The target is a bacterial HEPN domain-containing protein, possibly one domain of a longer chain: MTPGEKQIDVIRFWWSKAQDSLNSAKREFEAGAFSFAINRLYYAVFYGVSAALLERGLVFKKHSGVRATFQREFIKSQLLDVKWGKLYDQLFEDRQEGDYIALIEFEKEYNEKQIQNCNQFLENLLPLIKSLQKEQN

The starting binder is a nanobody of 116 residues: EVQLVESGGGLVQAGGSLRLSCAASGSTVSNNTTGWYRQAPGKQRVVVASIYSNGETNYSNSVKGRFTISRDNAKNTVYLQMNSLKPEDTAVYYCWLVVGNRAVYWGQGTQVTVSS

Predicted complex (target, then binder):
């Protein structure tokens, strides 16, 4: 397996994790677990962006590195509209780790809007990830 | 199979208007997110406009207020109305369609050239 083939497999894996996280957020939302749902939405966009950055050969250990590079490579470059940078930042700020997830409350309406926004985020990001597209002549 | 065919490109003077069309077959525009990218010579494709399944639209900052994306579900066609064109808008314009966040389809592209 060539290095390029390994990279494509990892890109596909991260994209599948983005999809799984979005679906998990929808399930948590339907169960009334709004804080957990918001957490899952952050991971949906995080994994999606991680796939897009890996397409460019960029990998990071820290969430802040992924965020900063996404803003520079996709938002400041105008590959994506500024709205999507703002969404990522909002979810980055909203994310919660460990025992704090259940202590912060989010409104149902906000959660529902962010699920819609994250679905649209991934739809806008997918065309920028060549390894995830059907081959076209 | 899904196919997208762009048309409506051409040469236009700065300040002019063009309307691009993207006729889809093999999938529907009404239930899928569609949009337009453009690619100037030597540059990567950049998002221009999107229209989502729920009818909401989004635009890059460089085209807001000048371009309008719309669709005609009966004709299975997506449009990009481009007004107040600038030389910076010169590019090959591609329509795209996303199915289920898993598959992206592209058209062949249509050239737009804006002369000063």
């Amino acid at each position: 397996m060539t290095p390029g083939e390994k990279q494509i497999d990892v890109i596909r894996f991260w994209w599948s994790k983005a999809q799984d996280s979005l679906n998990s957020a929808k399930r948590e939302f339907e169960a009334g677990a709004f804080s957990f749902a918001i957490n899952r939405l952050y991971y949906a966009v995080f994994y999606g962006v991680s796939a897009a950055l890996l397409e460019r050969g960029l990998v990071f250990k820290k969430h802040s590195g992924v965020r900063a590079t996404f803003q520079r490579e996709f938002i400041k470059s105008q590959l994506l509209d500024v709205k999507w940078g703002k969404l990522y930042d909002q979810l980055f700020e909203d994310r919660q780790e460990g025992d704090y997830i259940a202590l912060i409350e989010f409104e149902k309406e906000y959660n529902e809007k962010q699920i819609q926004n994250c679905n649209q985020f991934l739809e806008n990001l997918l065309p920028l990830i060549k390894s995830l597209q059907k081959e076209q002549n | 199979e899904v196919q997208l065919v762009e048309s409506g490109g051409g040469l236009v003077q700065a300040g002019g208007s063009l309307r691009l069309s993207c006729a889809a077959s093999g999938s529907t525009v009404s239930n899928n997110t569609t949009g337009w990218y453009r690619q100037a010579p030597g540059k990567q494709r950049v998002v221009v406009a999107s229209i989502y399944s729920n009818g909401e639209t989004n635009y890059s900052n460089s085209v807001k207020g000048r371009f309008t994306i719309s669709r005609d579900n009966a004709k299975n066609t997506v449009y990009l109305q481009m007004n107040s064109l600038k030389p910076e808008d010169t590019a090959v314009y591609y329509c795209w369609l996303v199915v289920g966040n898993r598959a992206v389809y592209w058209g062949q592209g249509t050239q737009v050239t804006v002369s000063s």

The site centres on a helical stretch of the target from Q116 to L128, flanked by a loop around L79 and D81 and by the tail around K134. The nanobody meets it with all three CDRs and part of its framework. We number residues sequentially along each chain, without an antibody scheme. Every structure and binding effect here is inferred by computation, not observed. Each round changes the best design so far, which we call the template.

We begin in CDR3 with V104->R, which underperforms badly in silico. The valine rests against target L126, P127 and Q133, whereas with arginine the model cannot place the binder reliably. A long, charged side chain probably fits poorly against this largely nonpolar patch.

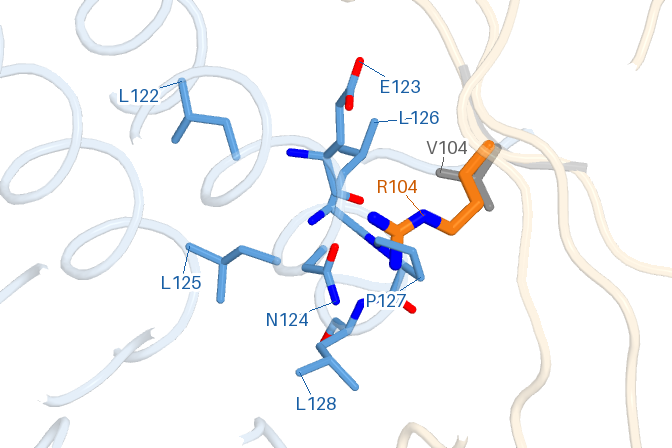
V104->R laid onto the template's pose near target L126 and P127, with the old side chain gray, the new one orange and the target's residues blue. These views use one predicted model apiece and draw its polar contacts as dashes; the discussion ignores those that don't recur across predictions.

Next, Y52->D in CDR2 is predicted to impair binding severely. The tyrosine lies against target Q120 and N124 and hydrogen-bonds to N124. With aspartate, the docking becomes uncertain. It likely lacks both the reach and the broad surface of the ring.

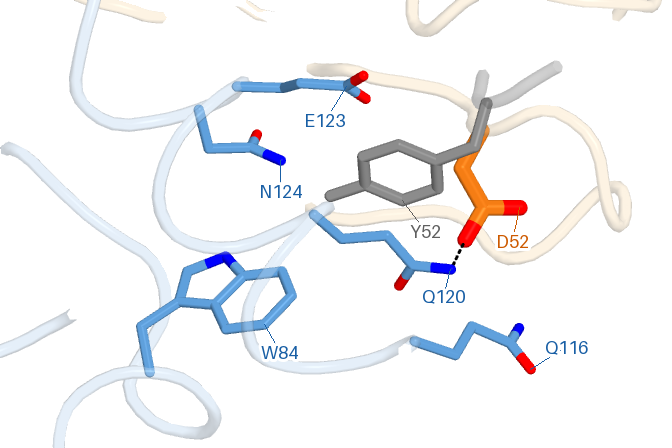
Y52->D beside target Q120 and N124.

Also in CDR2, N58->Y comes out far behind in the prediction. The asparagine only grazes target D81, K83 and W84, and the tyrosine variant finds no dependable arrangement. Light contact need not mean spare room: the ring may simply be too bulky.

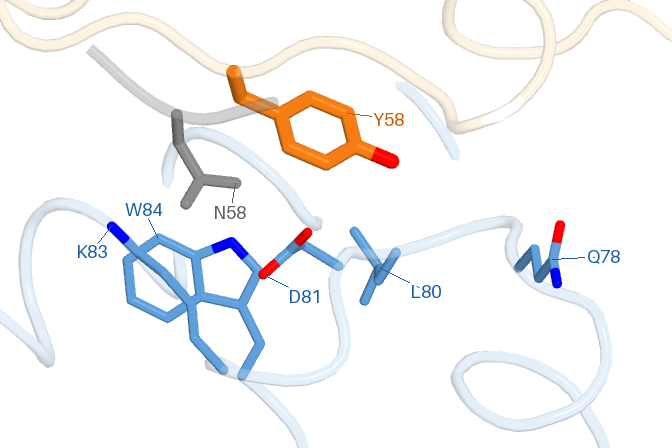
N58->Y near target D81, K83 and W84.

With E56->H, again in CDR2, the binder is much less likely to bind, by the model. Glutamate hydrogen-bonds to target Q116 and Q120, while histidine leaves the complex poorly defined. A carboxylate readily accepts hydrogen bonds from glutamine amides, and a mostly neutral ring may be a poor stand-in.

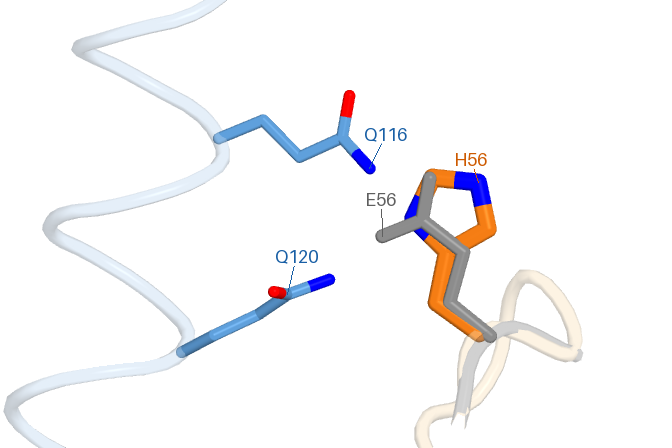
E56->H laid onto the template's pose, with target Q116 and Q120.

Round five pairs S50->G in CDR2 with W96->R in CDR3, and the pair underperforms heavily in silico. The serine hydrogen-bonds to target N124, and the tryptophan covers target P127. Without them, no reliable placement emerges. Either loss could matter, and this round cannot separate them.

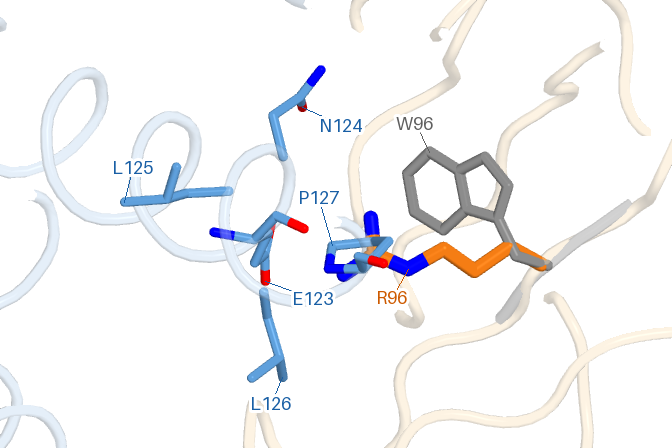
W96->R laid onto the template's pose near target N124 and P127.

In CDR3, G100->N comes out ahead in the prediction. The glycine only brushes target Q19, and the asparagine makes no lasting contact, so local contacts don't explain the gain. Elsewhere, binder Y37 gains a hydrogen bond to the backbone of target L79, while binder V46 meets target Q78 and binder V47 bonds to it backbone to backbone. Binder K64 loses its salt bridge to target D81, binder N101 its bond to target W15, and binder Y105 its contact with target K134. Perhaps a less flexible CDR3 reseats the whole nanobody. N100 joins the template.

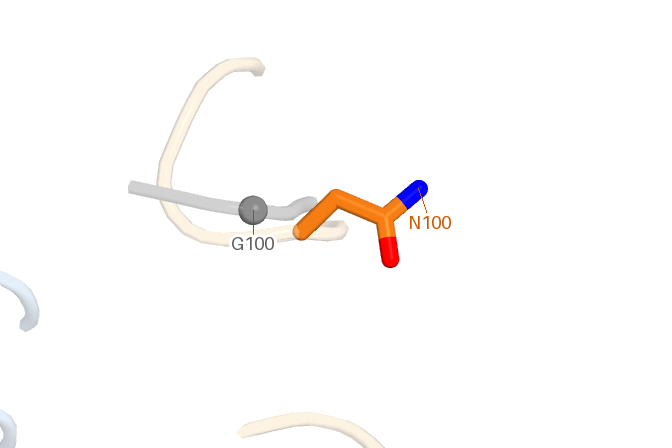
G100->N, with no target residue close enough to be drawn.

Together, E56->D and V104->S are predicted to improve binding. The acid at 56 shortens and switches its hydrogen bond from target Q120 to Q116. Serine at 104 stays against target L126 and P127 but lets go of Q133. Nearby, binder V98 gains contact with target L126, and binder W106 trades a hydrogen bond to target Q133 for one to the backbone of P127. Smaller side chains may let the surfaces settle together, though neither change can take the credit alone. Both are carried forward.

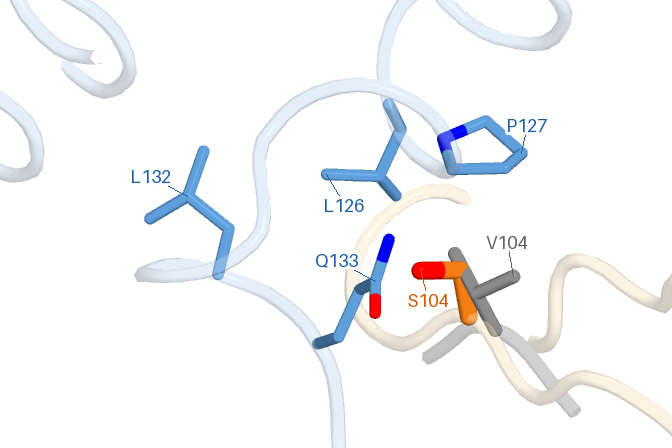
V104->S beside target L126, P127 and Q133.

Y105->R, in CDR3, falls far behind this new template in the prediction. Both side chains lie against target K134, but arginine puts one positive charge beside another, a plausible source of repulsion. Although binder W106 gains contact with target Q133, binder V47, Y52 and V98 lose theirs with target L79, W84 and P127, respectively.

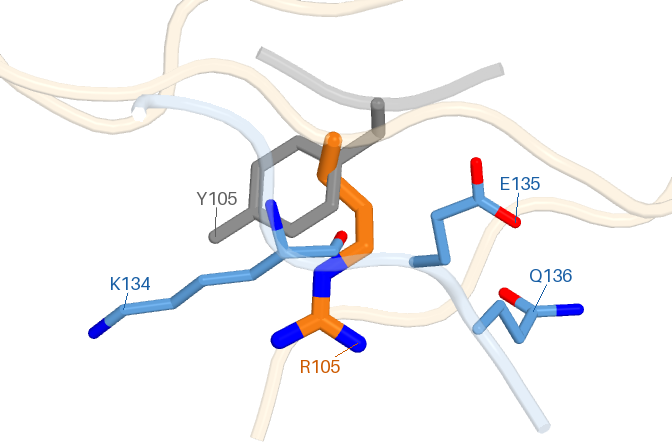
Y105->R next to target K134.

V98->A, also in CDR3, comes out about level in the prediction. Valine sits against target E123, L126 and P127, while alanine only skims E123 and L126. Those contacts apparently contribute little, a reminder that a residue can touch the target without holding it. The template keeps valine.

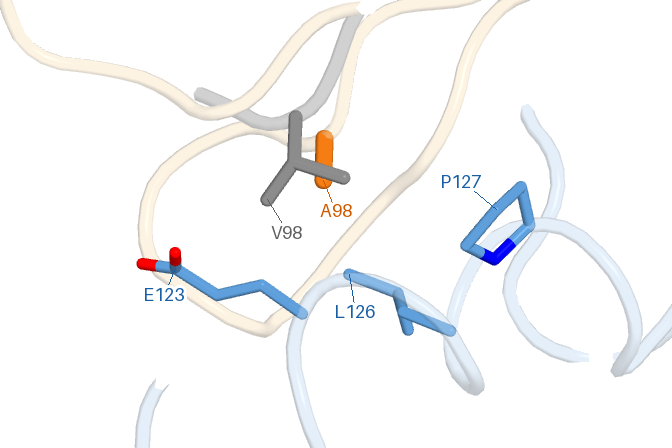
V98->A facing target E123, L126 and P127.

S104->Q makes binding far less likely, by the model. Serine tucks against target L126 and P127, but with glutamine the binder has no settled position. Glutamine is uncharged, so taken with the arginine result, this suggests that length matters here even without charge.

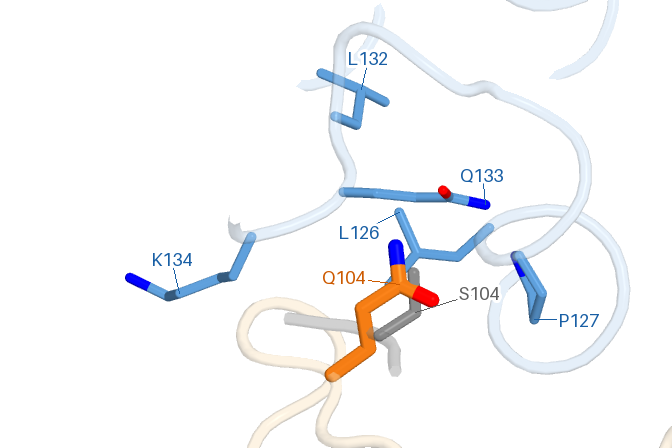
S104->Q near target L126, P127 and Q133.

Now comes S50->G on its own, and it is predicted to impair binding sharply. Glycine removes the hydroxyl that bonds to target N124, and the docking is again unreliable. This change could account for round five by itself, which leaves the effect of W96->R unknown.

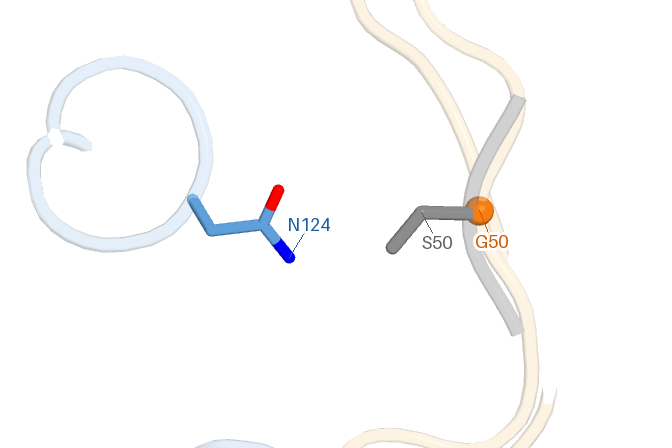
S50->G laid onto the template's pose, with target N124.

At the same position, S50->A underperforms by a wide margin in silico. Alanine hardly reaches target N124 and cannot form serine's hydrogen bond, and binder N54 also loses its bond to target Q116. Since alanine avoids glycine's extra flexibility, the missing hydroxyl is the likeliest common cause.

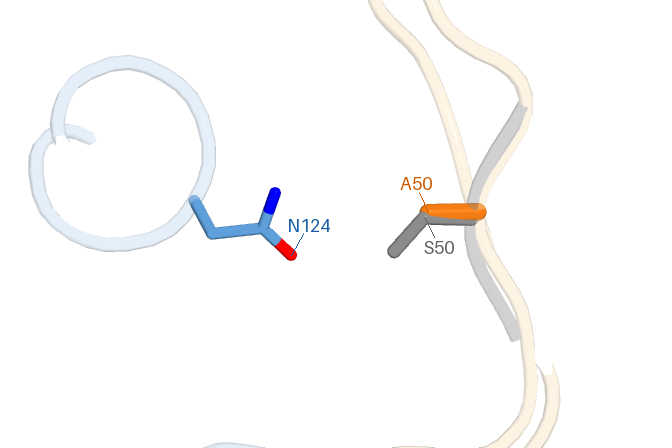
S50->A opposite target N124.

Back in CDR3, A103->D outperforms the template in silico. Alanine already touches target K134, and aspartate keeps that contact while adding a salt bridge. Pairing the lysine with an opposite charge probably explains the gain, and fits the result for arginine at binder position 105. D103 enters the template.

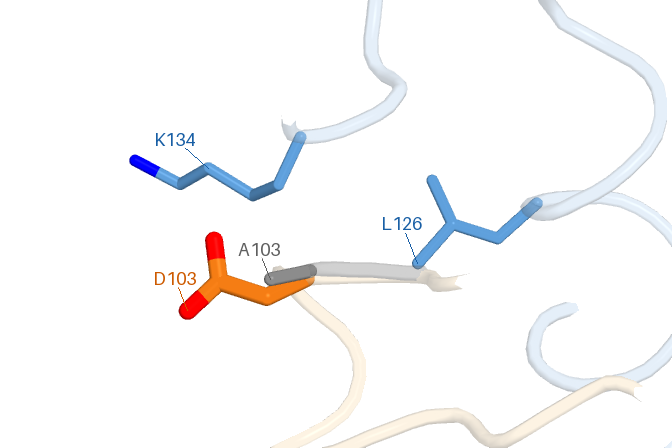
A103->D with target K134 and L126.

Combining T33->H in CDR1 with N101->S in CDR3 puts the design far behind in the prediction. The threonine hydrogen-bonds to target E123, while the asparagine bonds to target N119 and leans on E123. The variant cannot be placed with any certainty. Histidine may crowd the helix, or serine may fall short of it, but we cannot tell which.

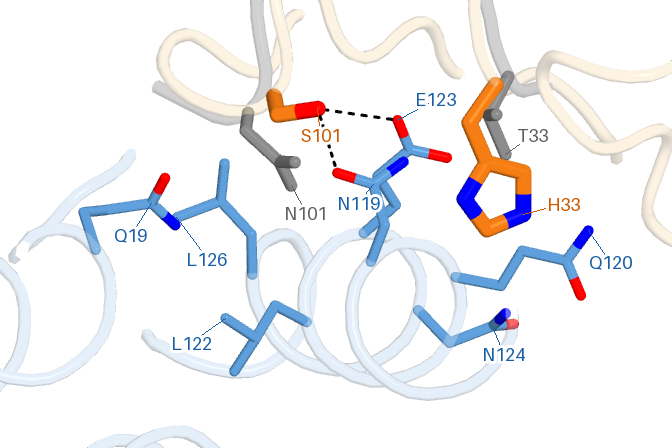
T33->H and N101->S around target N119 and E123.

D56->R is predicted to impair binding greatly. Aspartate's hydrogen bond to target Q116 gives way to an ill-defined complex. Arginine is much longer, reverses the charge and donates hydrogen bonds where aspartate accepts them, and any of these could be the trouble.

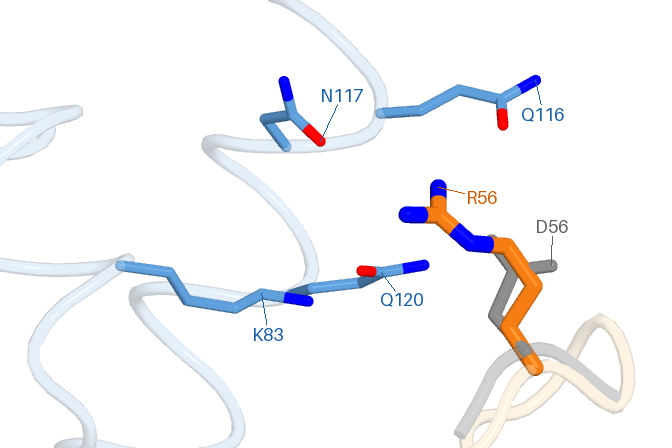
D56->R near target Q116 and Q120.

With S104->L, the design is much less likely to bind, by the model. Serine's contacts with target L126 and P127 might seem to invite a hydrophobic residue, yet leucine yields no trustworthy docking. Charged, polar and nonpolar side chains larger than valine have now all lost ground here, which points to limited space.

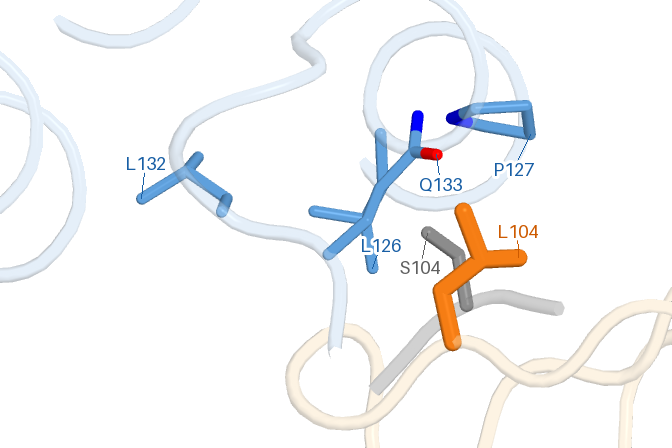
S104->L against target L126 and P127.

D56->T underperforms markedly in silico. Threonine gives up the hydrogen bond to target Q116 and only grazes target Q120. Binder N54 loses its own bond to target Q116, though binder Q44 gains contact with target L79. Being small and polar is apparently not enough, and the carboxylate shared by glutamate and aspartate seems to be what counts.

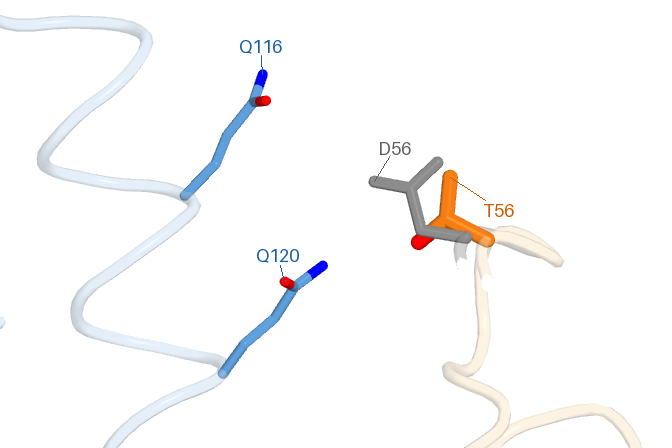
D56->T with target Q116 and Q120.

Y59->N in CDR2 and N101->V in CDR3 together leave predicted binding essentially unchanged. Either residue at 59 makes only glancing contact with target D81. At 101, valine gives up the hydrogen bond to target N119, but stays against E123, adds contact with L122 and bonds through its backbone to W15 and Q19. The new contacts may offset the lost one, though the two changes could also mask each other. The template stays as it is.

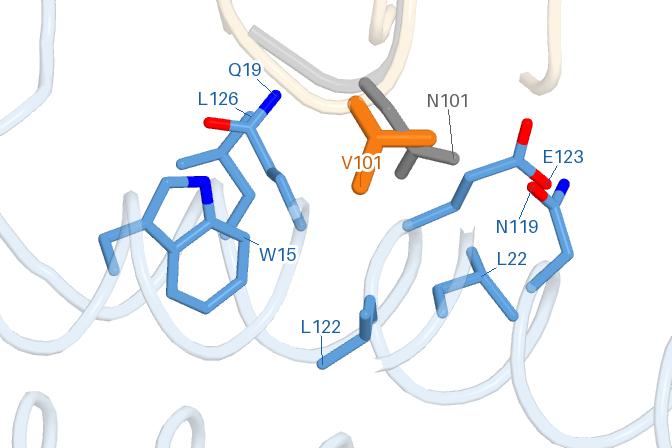
N101->V among target W15, Q19, N119, L122 and E123.

The best design overall carries E56->D, G100->N, A103->D and V104->S. It comes out far ahead of the start in the prediction, with a confidently modelled interface: EVQLVESGGGLVQAGGSLRLSCAASGSTVSNNTTGWYRQAPGKQRVVVASIYSNGDTNYSNSVKGRFTISRDNAKNTVYLQMNSLKPEDTAVYYCWLVVNNRDSYWGQGTQVTVSS

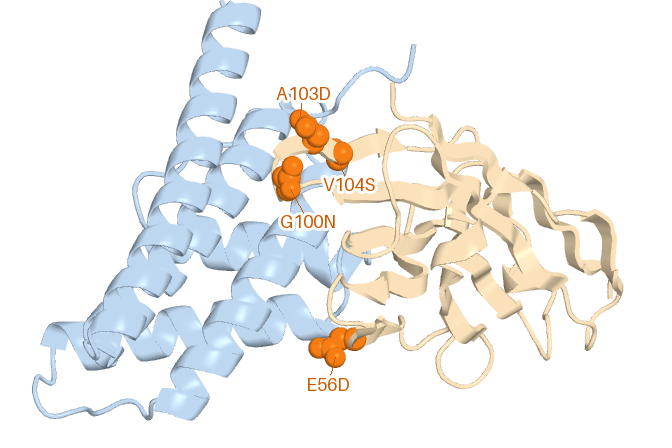
The whole final complex, with the target pale blue, the binder pale orange and the side chains that differ from the start as orange spheres.

So what does this target want from a binder? Along its helix, the predictions favor well-matched hydrogen bonds from CDR2: a serine hydroxyl at 50 and a tyrosine at 52 for target N124, and an acid at 56 for target Q116. Against target L126 and P127, they favor a small residue at binder position 104. Beside target K134, they favor aspartate at 103 and tyrosine over arginine at 105. They also favor asparagine over glycine at 100, apparently for an indirect reason.

In the model, binder T33 bonds to target E123, binder W96 and W106 cover target P127, and binder Y37, V46 and V47 hold the loop around target L79, although no round tests these alone. Binder position 98 tolerates alanine, and 59 and 101 tolerate the paired change to asparagine and valine.

The predictions argue against anything larger than valine at 104, a bulky ring at 58, a positive charge beside target K134, and giving up the hydroxyl at 50, the tyrosine at 52 or the carboxylate at 56.